Designing a nanobody against PqqD

How can a binder settle on a surface where charged and oily side chains lie side by side? Covering a nonpolar group is usually favorable, but covering a carboxylate strips away its water, and something must compensate. This is the problem posed by a largely helical site on PqqD, an alphaproteobacterial peptide chaperone of pyrroloquinoline quinone biosynthesis.

The target sequence: MTDSAVPRFATGMKFRFDTVRERWVVLGPERLFLPDETAVEVLKLVDGQRSLDDIADALAARFDAPRETIAVDVAAMLRDLAEKGAIRL

The starting nanobody: QVQLQESGGGLVQPGGSLRLSCIASGRTDVLFAMGWFRQVPGKERTFVSGIRWSDGSTYYVNSVKGRFTISRDRAKNTVYLQMNSLKPEDTAVYYCAAKLILKGELYWGQGTQVTVSS

Backbone model:
């Protein structure tokens, strides 16, 4: 399965390292998202230029995991974040 | 989903050794990490040791460094904990834990009792 959608952070959302919490966060005007370690690796690749397919390829190589399985999980994660207003697809 | 089955617990004298094993089955193609937690009655589970699945990086709580060694066999989807120089404070139920890539929850085994007593 291929997916050419290109994710980007929604207007007003910032992905950054929070020195107080000592972890990566997605911070918006009224919301805070606290992604887990593997979700952070997906979000580091969200740049408005990489497609979902590009992100899946990079992560499958990094985690030494099946590309098809990673692609499904990346898409599900980013769609969930899009429904919550953190990501635009 | 992943299922975990521990083995290797038992009764041992102080200074003794035990080797715990945990076999993972199910969605093992997306393992991110496996490891061990322990729980004394009336307290929360606490981290003991973990290993990253892809590169084998290991992590230990300070109280077990130099005494416990975690290892893995990727072909068998198995993690091991070699516990040397055991002390009475190591007495606990030891739980195998697994984290899958892009899943926020940990998966748990049923636990295996380790008792260090003279």

Every structure and binding effect here comes from computation, and none from measurement. Residues are numbered sequentially along each chain, without an antibody numbering scheme. Each variant makes one replacement in the parent sequence, meaning the best design so far, and is compared with it.

1. Q: The starting nanobody has no reliably modelled position on the target, so its CDR1 residue A33 has no known partner. Would A33K be expected to disrupt binding? A: No, it enhances predicted binding. The complex now takes a definite shape, with K33 forming a salt bridge to target E37. A long, positive side chain probably supplies an anchor that a methyl group cannot. A33K joins the parent sequence.

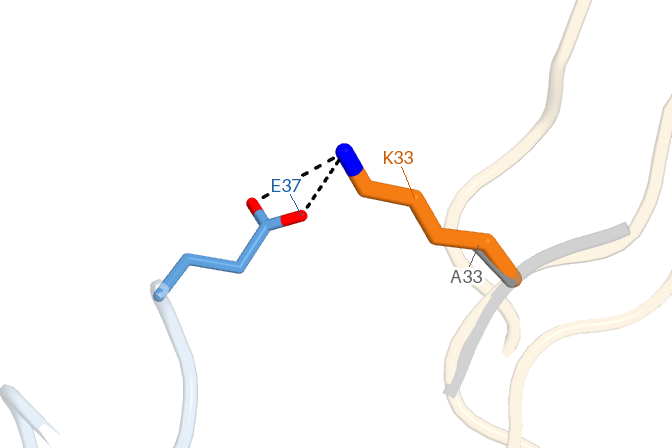
A33K beside target E37, with the old side chain gray, the new one orange and the target's residues blue. Throughout, dashed lines are the polar contacts of just the one model drawn; the text follows the consensus of the predictions, so the two can differ.

2. Q: Binder V30, in CDR1, rests against target T69. Characterise the predicted binding outcome of V30S. A: Impaired binding. The model no longer places the nanobody with confidence. Serine is smaller and more polar than valine, so it likely gives up a useful nonpolar contact with the threonine.

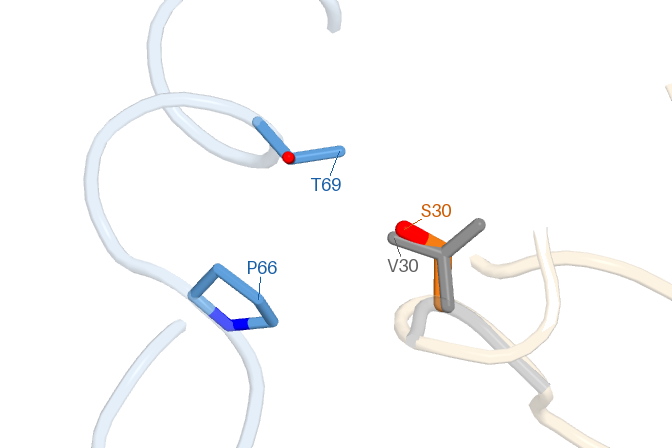
V30S with target P66 and T69.

3. Q: In CDR3, binder L102 lies against target T38, V42, D73 and V74, and its backbone hydrogen-bonds to T38. Does the L102R variant enhance predicted binding? A: No, it greatly reduces it, and no dependable pose emerges. Although target D73 offers an opposite charge, arginine is probably too long and too polar for a recess lined partly by valines.

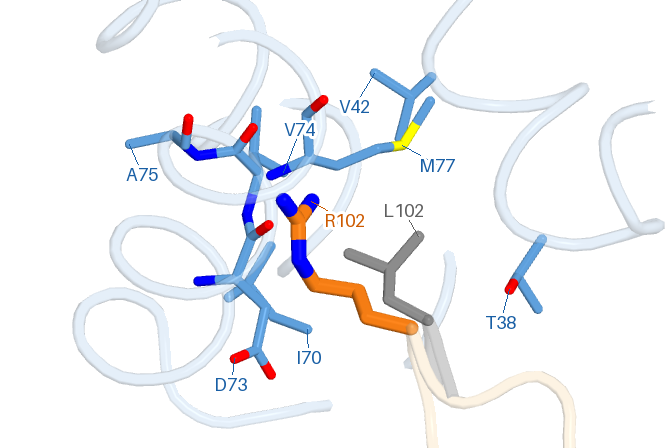
L102R laid onto the parent's pose, with target T38, V42, D73 and V74.

4. Q: The ring of binder F32, in CDR1, touches target E37, T38 and F63. Would F32R be expected to disrupt binding? A: Yes, modelled binding is severely disrupted, and the arrangement of the complex becomes uncertain. A nearby glutamate does not guarantee that arginine will help. The position seems to need an aromatic ring against target F63, which a flexible, charged chain replaces poorly.

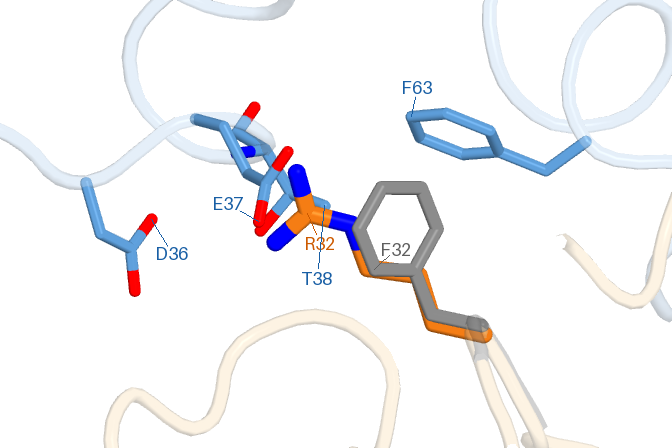
F32R laid onto the parent's pose, with target E37, T38 and F63.

5. Q: Return to binder L102, among target T38, V42, D73 and V74. Characterise the computed binding outcome of L102E. A: Greatly impaired binding, with no trustworthy pose. Glutamate would bring a carboxylate close to target D73 and lose water against the valines. Both signs of charge fare badly here, suggesting that the recess has no place for a long, charged side chain.

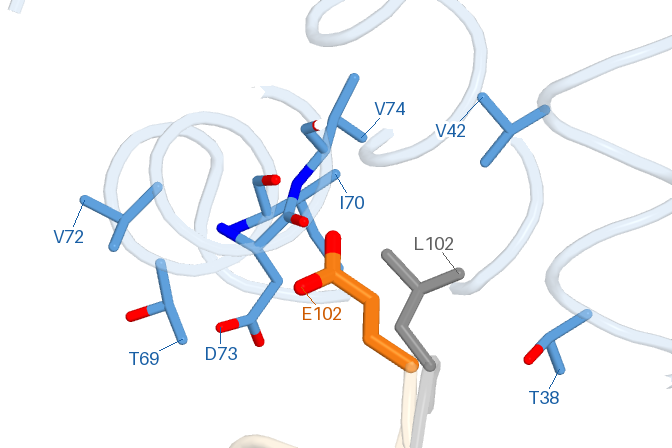
L102E laid onto the parent's pose, with target T38, V42, D73 and V74.

6. Q: Binder D29, in CDR1, sits against target P66. Does the D29L variant enhance predicted binding? A: No, it reduces it sharply, and the nanobody loses its defined position. Leucine might seem a natural neighbor for proline, so the contact does not explain this result. Aspartate may help shape CDR1, or may simply suit a spot exposed to water.

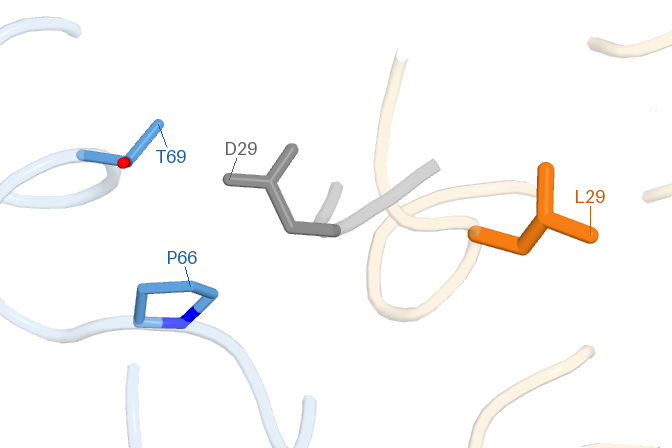
D29L laid onto the parent's pose, with target P66 and T69.

7. Q: L102I swaps the binder leucine beside target T38, V42, D73 and V74 for its isomer. Would it be expected to disrupt binding? A: Yes, predicted binding suffers, though less than with either charged replacement, and the pose is unreliable. Isoleucine is just as nonpolar but branches next to the backbone, where its bulk may crowd the target or strain the loop.

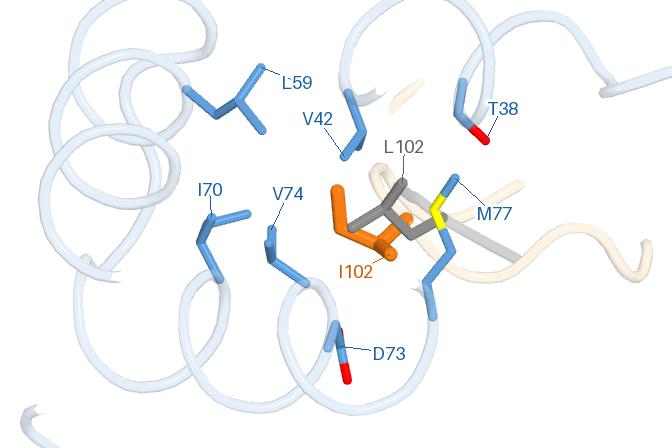
L102I with target T38, V42, D73 and V74.

8. Q: L102F puts a ring in place of that same leucine, which adjoins target V42 and V74. Characterise the predicted binding outcome. A: Impaired binding, again without a well-defined complex. Phenylalanine offers more nonpolar surface, but that helps only where there is room for it, and this recess appears too tight.

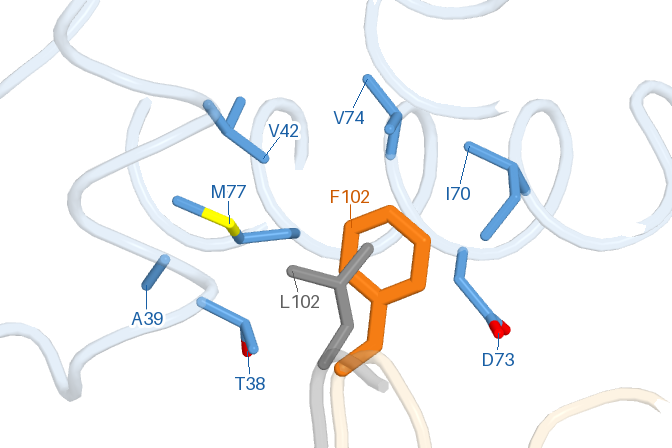
L102F laid onto the parent's pose, with target T38, V42, D73 and V74.

9. Q: Binder L102 also touches two polar target residues, T38 and D73. Does the L102Y variant enhance computed binding? A: No, it reduces it greatly, and the model cannot settle on a placement. The loss exceeds that with phenylalanine, plausibly because the hydroxyl lengthens an already bulky ring and is costly to bury without a well-placed partner.

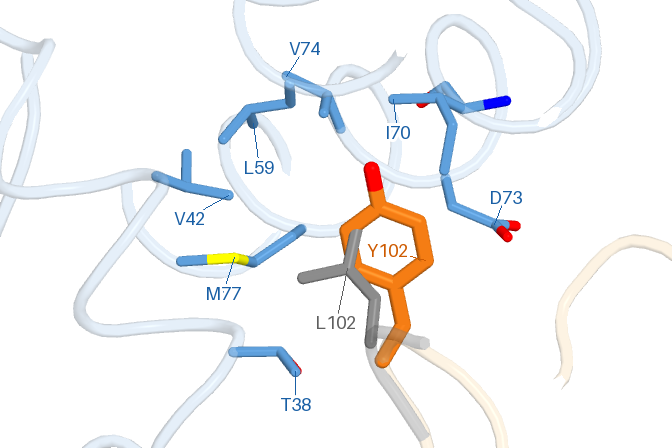
L102Y laid onto the parent's pose, with target T38, V42, D73 and V74.

10. Q: Next door in CDR3, binder I101 nestles against target F63 and I70. Would I101V be expected to disrupt binding? A: Yes, modelled binding is disrupted and the pose is in doubt. Valine keeps the branching but is one carbon shorter. That carbon probably provides the reach needed for close contact with the two hydrophobic target residues.

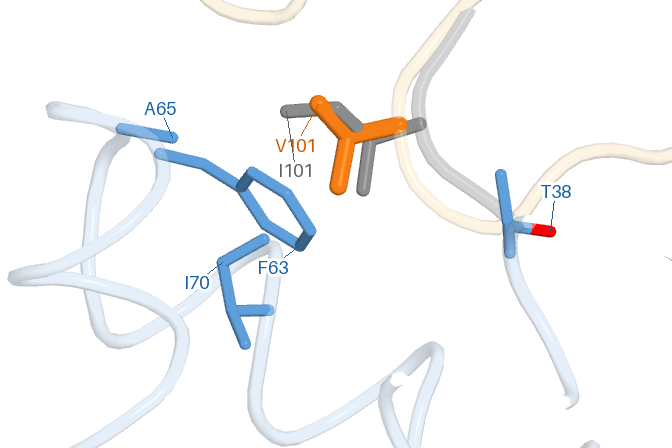
I101V with target F63 and I70.

11. Q: Binder R27, in CDR1, forms a salt bridge with target D73. Characterise the predicted binding outcome of R27I. A: Impaired binding, with no convincing placement on the target. Isoleucine can neither balance the aspartate's charge nor donate a side-chain hydrogen bond, so the likely cause is the loss of that pairing.

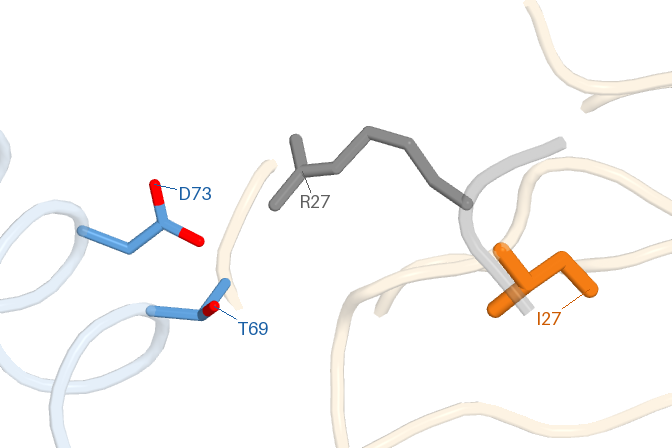
R27I laid onto the parent's pose, with target T69 and D73.

12. Q: Binder G104, in CDR3, only grazes target D36. Does the G104S variant enhance predicted binding? A: Yes, it does. Serine makes equally faint contact with D36, so the contacts do not account for the gain. It allows fewer backbone conformations than glycine and may steady the loop. G104S is carried forward alongside A33K.

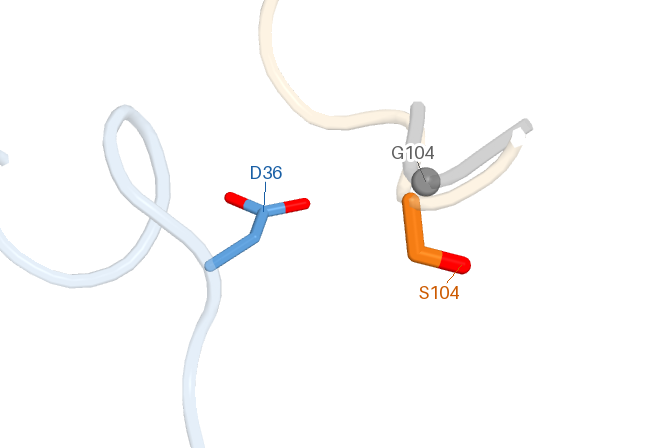
G104S beside target D36.

13. Q: Consider binder F32 again, against target E37, T38 and F63. Would F32Y be expected to disrupt binding? A: No, predicted binding looks undisturbed. Tyrosine keeps all three contacts and adds a hydrogen bond to target E37, which may only repay the cost of taking those groups out of water. Set beside F32R, this suggests that the ring is what matters. The parent sequence keeps F32.

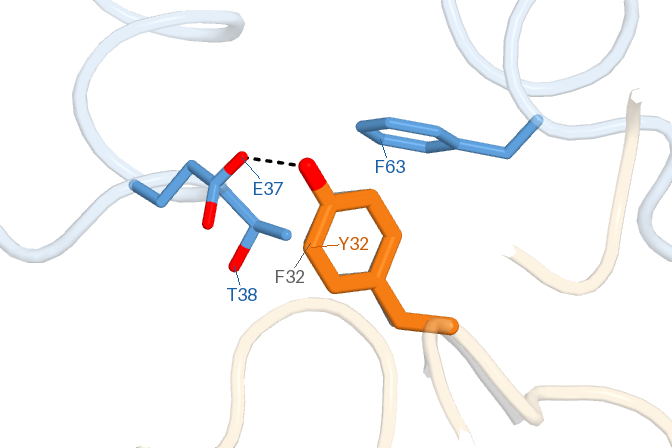
F32Y with target E37, T38 and F63.

14. Q: Binder K103, in CDR3, makes a salt bridge with target D73. Characterise the computed binding outcome of K103E. A: Severely impaired binding, and the complex loses its clear geometry. The replacement both removes a positive charge and adds a negative one, so this variant alone cannot separate the two effects. Repulsion from target D73, and perhaps D36, is a likely cause.

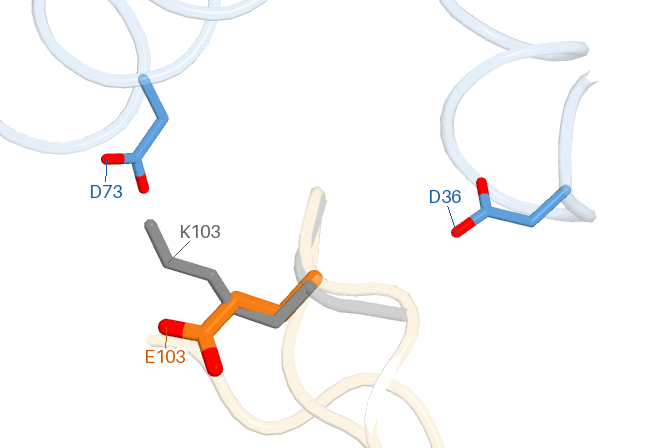
K103E with target D36 and D73.

15. Q: Binder L102 still contacts target T38, V42, D73 and V74, with its backbone bonded to T38. Does the L102A variant enhance predicted binding? A: Yes, by a large margin. Alanine touches only D73 and V74, but its neighbors gain: binder F32 reaches target E41, binder K99 meets target T38, and the backbone hydrogen bond to T38 now comes from binder K103. Leucine was probably too bulky, and trimming it lets the nanobody seat more closely. That reading also fits the other replacements here, all of them large. L102A enters the parent sequence.

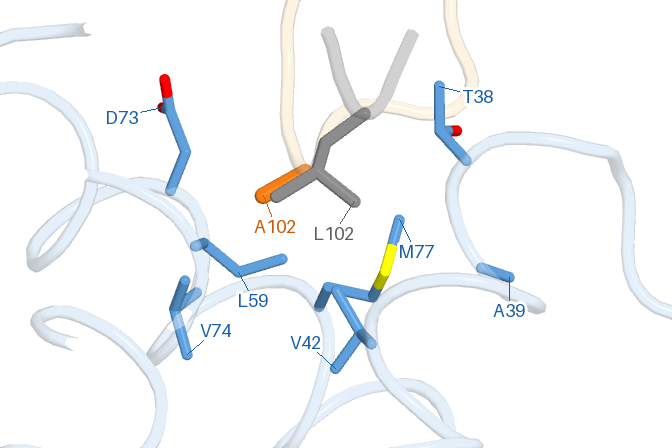
L102A with target T38, V42, D73 and V74.

16. Q: In this parent sequence, binder R27 pairs with target D73 and also hydrogen-bonds to the backbone of target T69. Would R27T be expected to disrupt binding? A: Yes, modelled binding is disrupted. Threonine keeps no lasting contact with the target, and two other salt bridges vanish, from binder R52 to target E37 and from binder R74 to target D64. With both a polar and a nonpolar replacement losing ground, arginine's reach and charge seem to help hold the whole nanobody in position.

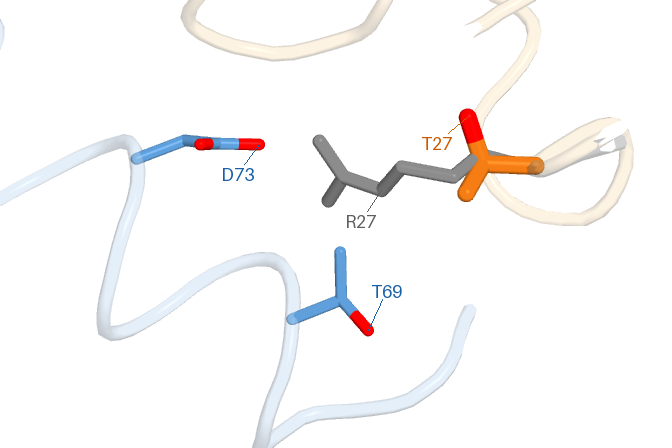
R27T with target T69 and D73.

17. Q: Binder R52, in CDR2, lies along target E37 and forms salt bridges with both E37 and E41, though it is also near the like charge of target R62. Characterise the predicted binding outcome of R52K. A: Essentially unchanged binding. Lysine retains only the salt bridge to E37. Losing the bridge to E41 may be offset by less repulsion from R62, or one bridge may be enough. The parent sequence keeps R52.

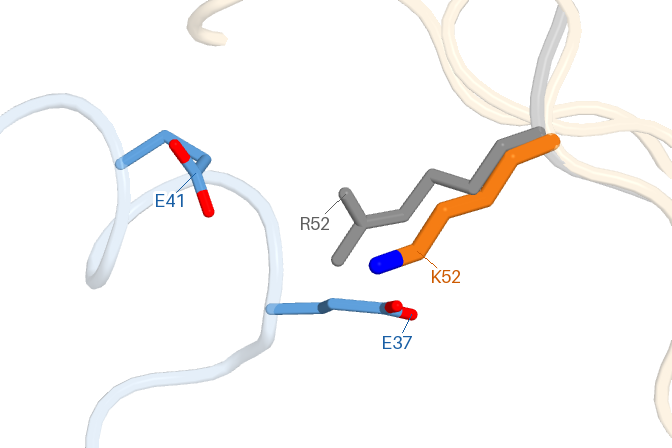
R52K with target E37 and E41.

18. Q: Binder K103 now leans on target D73, with no salt bridge, while its backbone hydrogen-bonds to target T38. Does the K103Q variant enhance computed binding? A: No, it is about unaltered. Glutamine preserves both contacts and adds a hydrogen bond to D73. A positive charge therefore seems dispensable in this parent, which supports repulsion as the trouble with K103E. The parent sequence keeps K103.

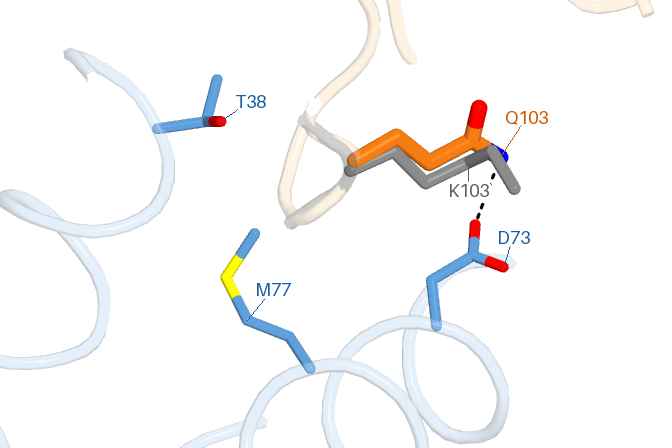
K103Q with target T38 and D73.

The best design overall carries A33K, L102A and G104S. It is predicted to bind far better than the starting nanobody, although its modelled interface is only moderately certain.

Its sequence: QVQLQESGGGLVQPGGSLRLSCIASGRTDVLFKMGWFRQVPGKERTFVSGIRWSDGSTYYVNSVKGRFTISRDRAKNTVYLQMNSLKPEDTAVYYCAAKLIAKSELYWGQGTQVTVSS

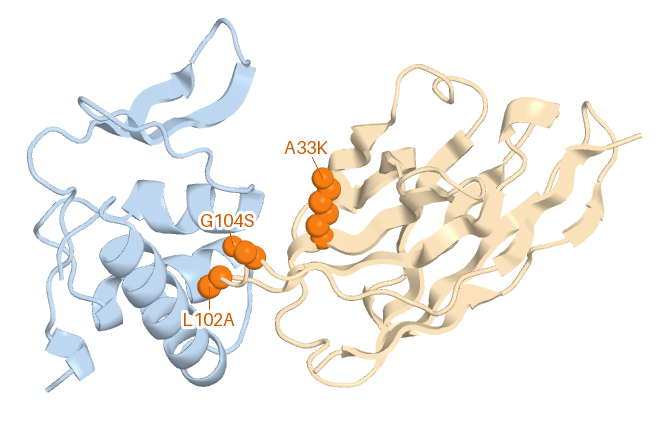
The whole final complex, with the target pale blue, the binder pale orange and the side chains that differ from the start as orange spheres.

What, then, does this target want from a binder? The predictions favor positive side chains facing its acidic residues: binder K33 at target E37, binder R27 at target D73, and arginine or lysine at binder position 52, also at E37. The final model adds salt bridges from binder K99 to target D36 and from binder R74, in the framework, to target D64, though neither residue is tested by replacement.

Among these charges, the predictions favor nonpolar side chains of the right size. Binder position 32 takes an aromatic ring against target F63, position 101 prefers isoleucine to valine against target F63 and I70, and position 30 prefers valine to serine beside target P66 and T69. Position 102 does best with a small alanine against target D73 and V74. Position 103 accepts lysine or glutamine, its backbone bonding to target T38, and position 104 prefers serine, which hydrogen-bonds to target D36 in the final model.

The predictions argue against bulk or charge at binder position 102, an acid at 103, arginine at 32, a short, uncharged residue at 27, and leucine in place of the aspartate at 29. Above all, they favor fit over size: the one large gain comes from making a side chain smaller.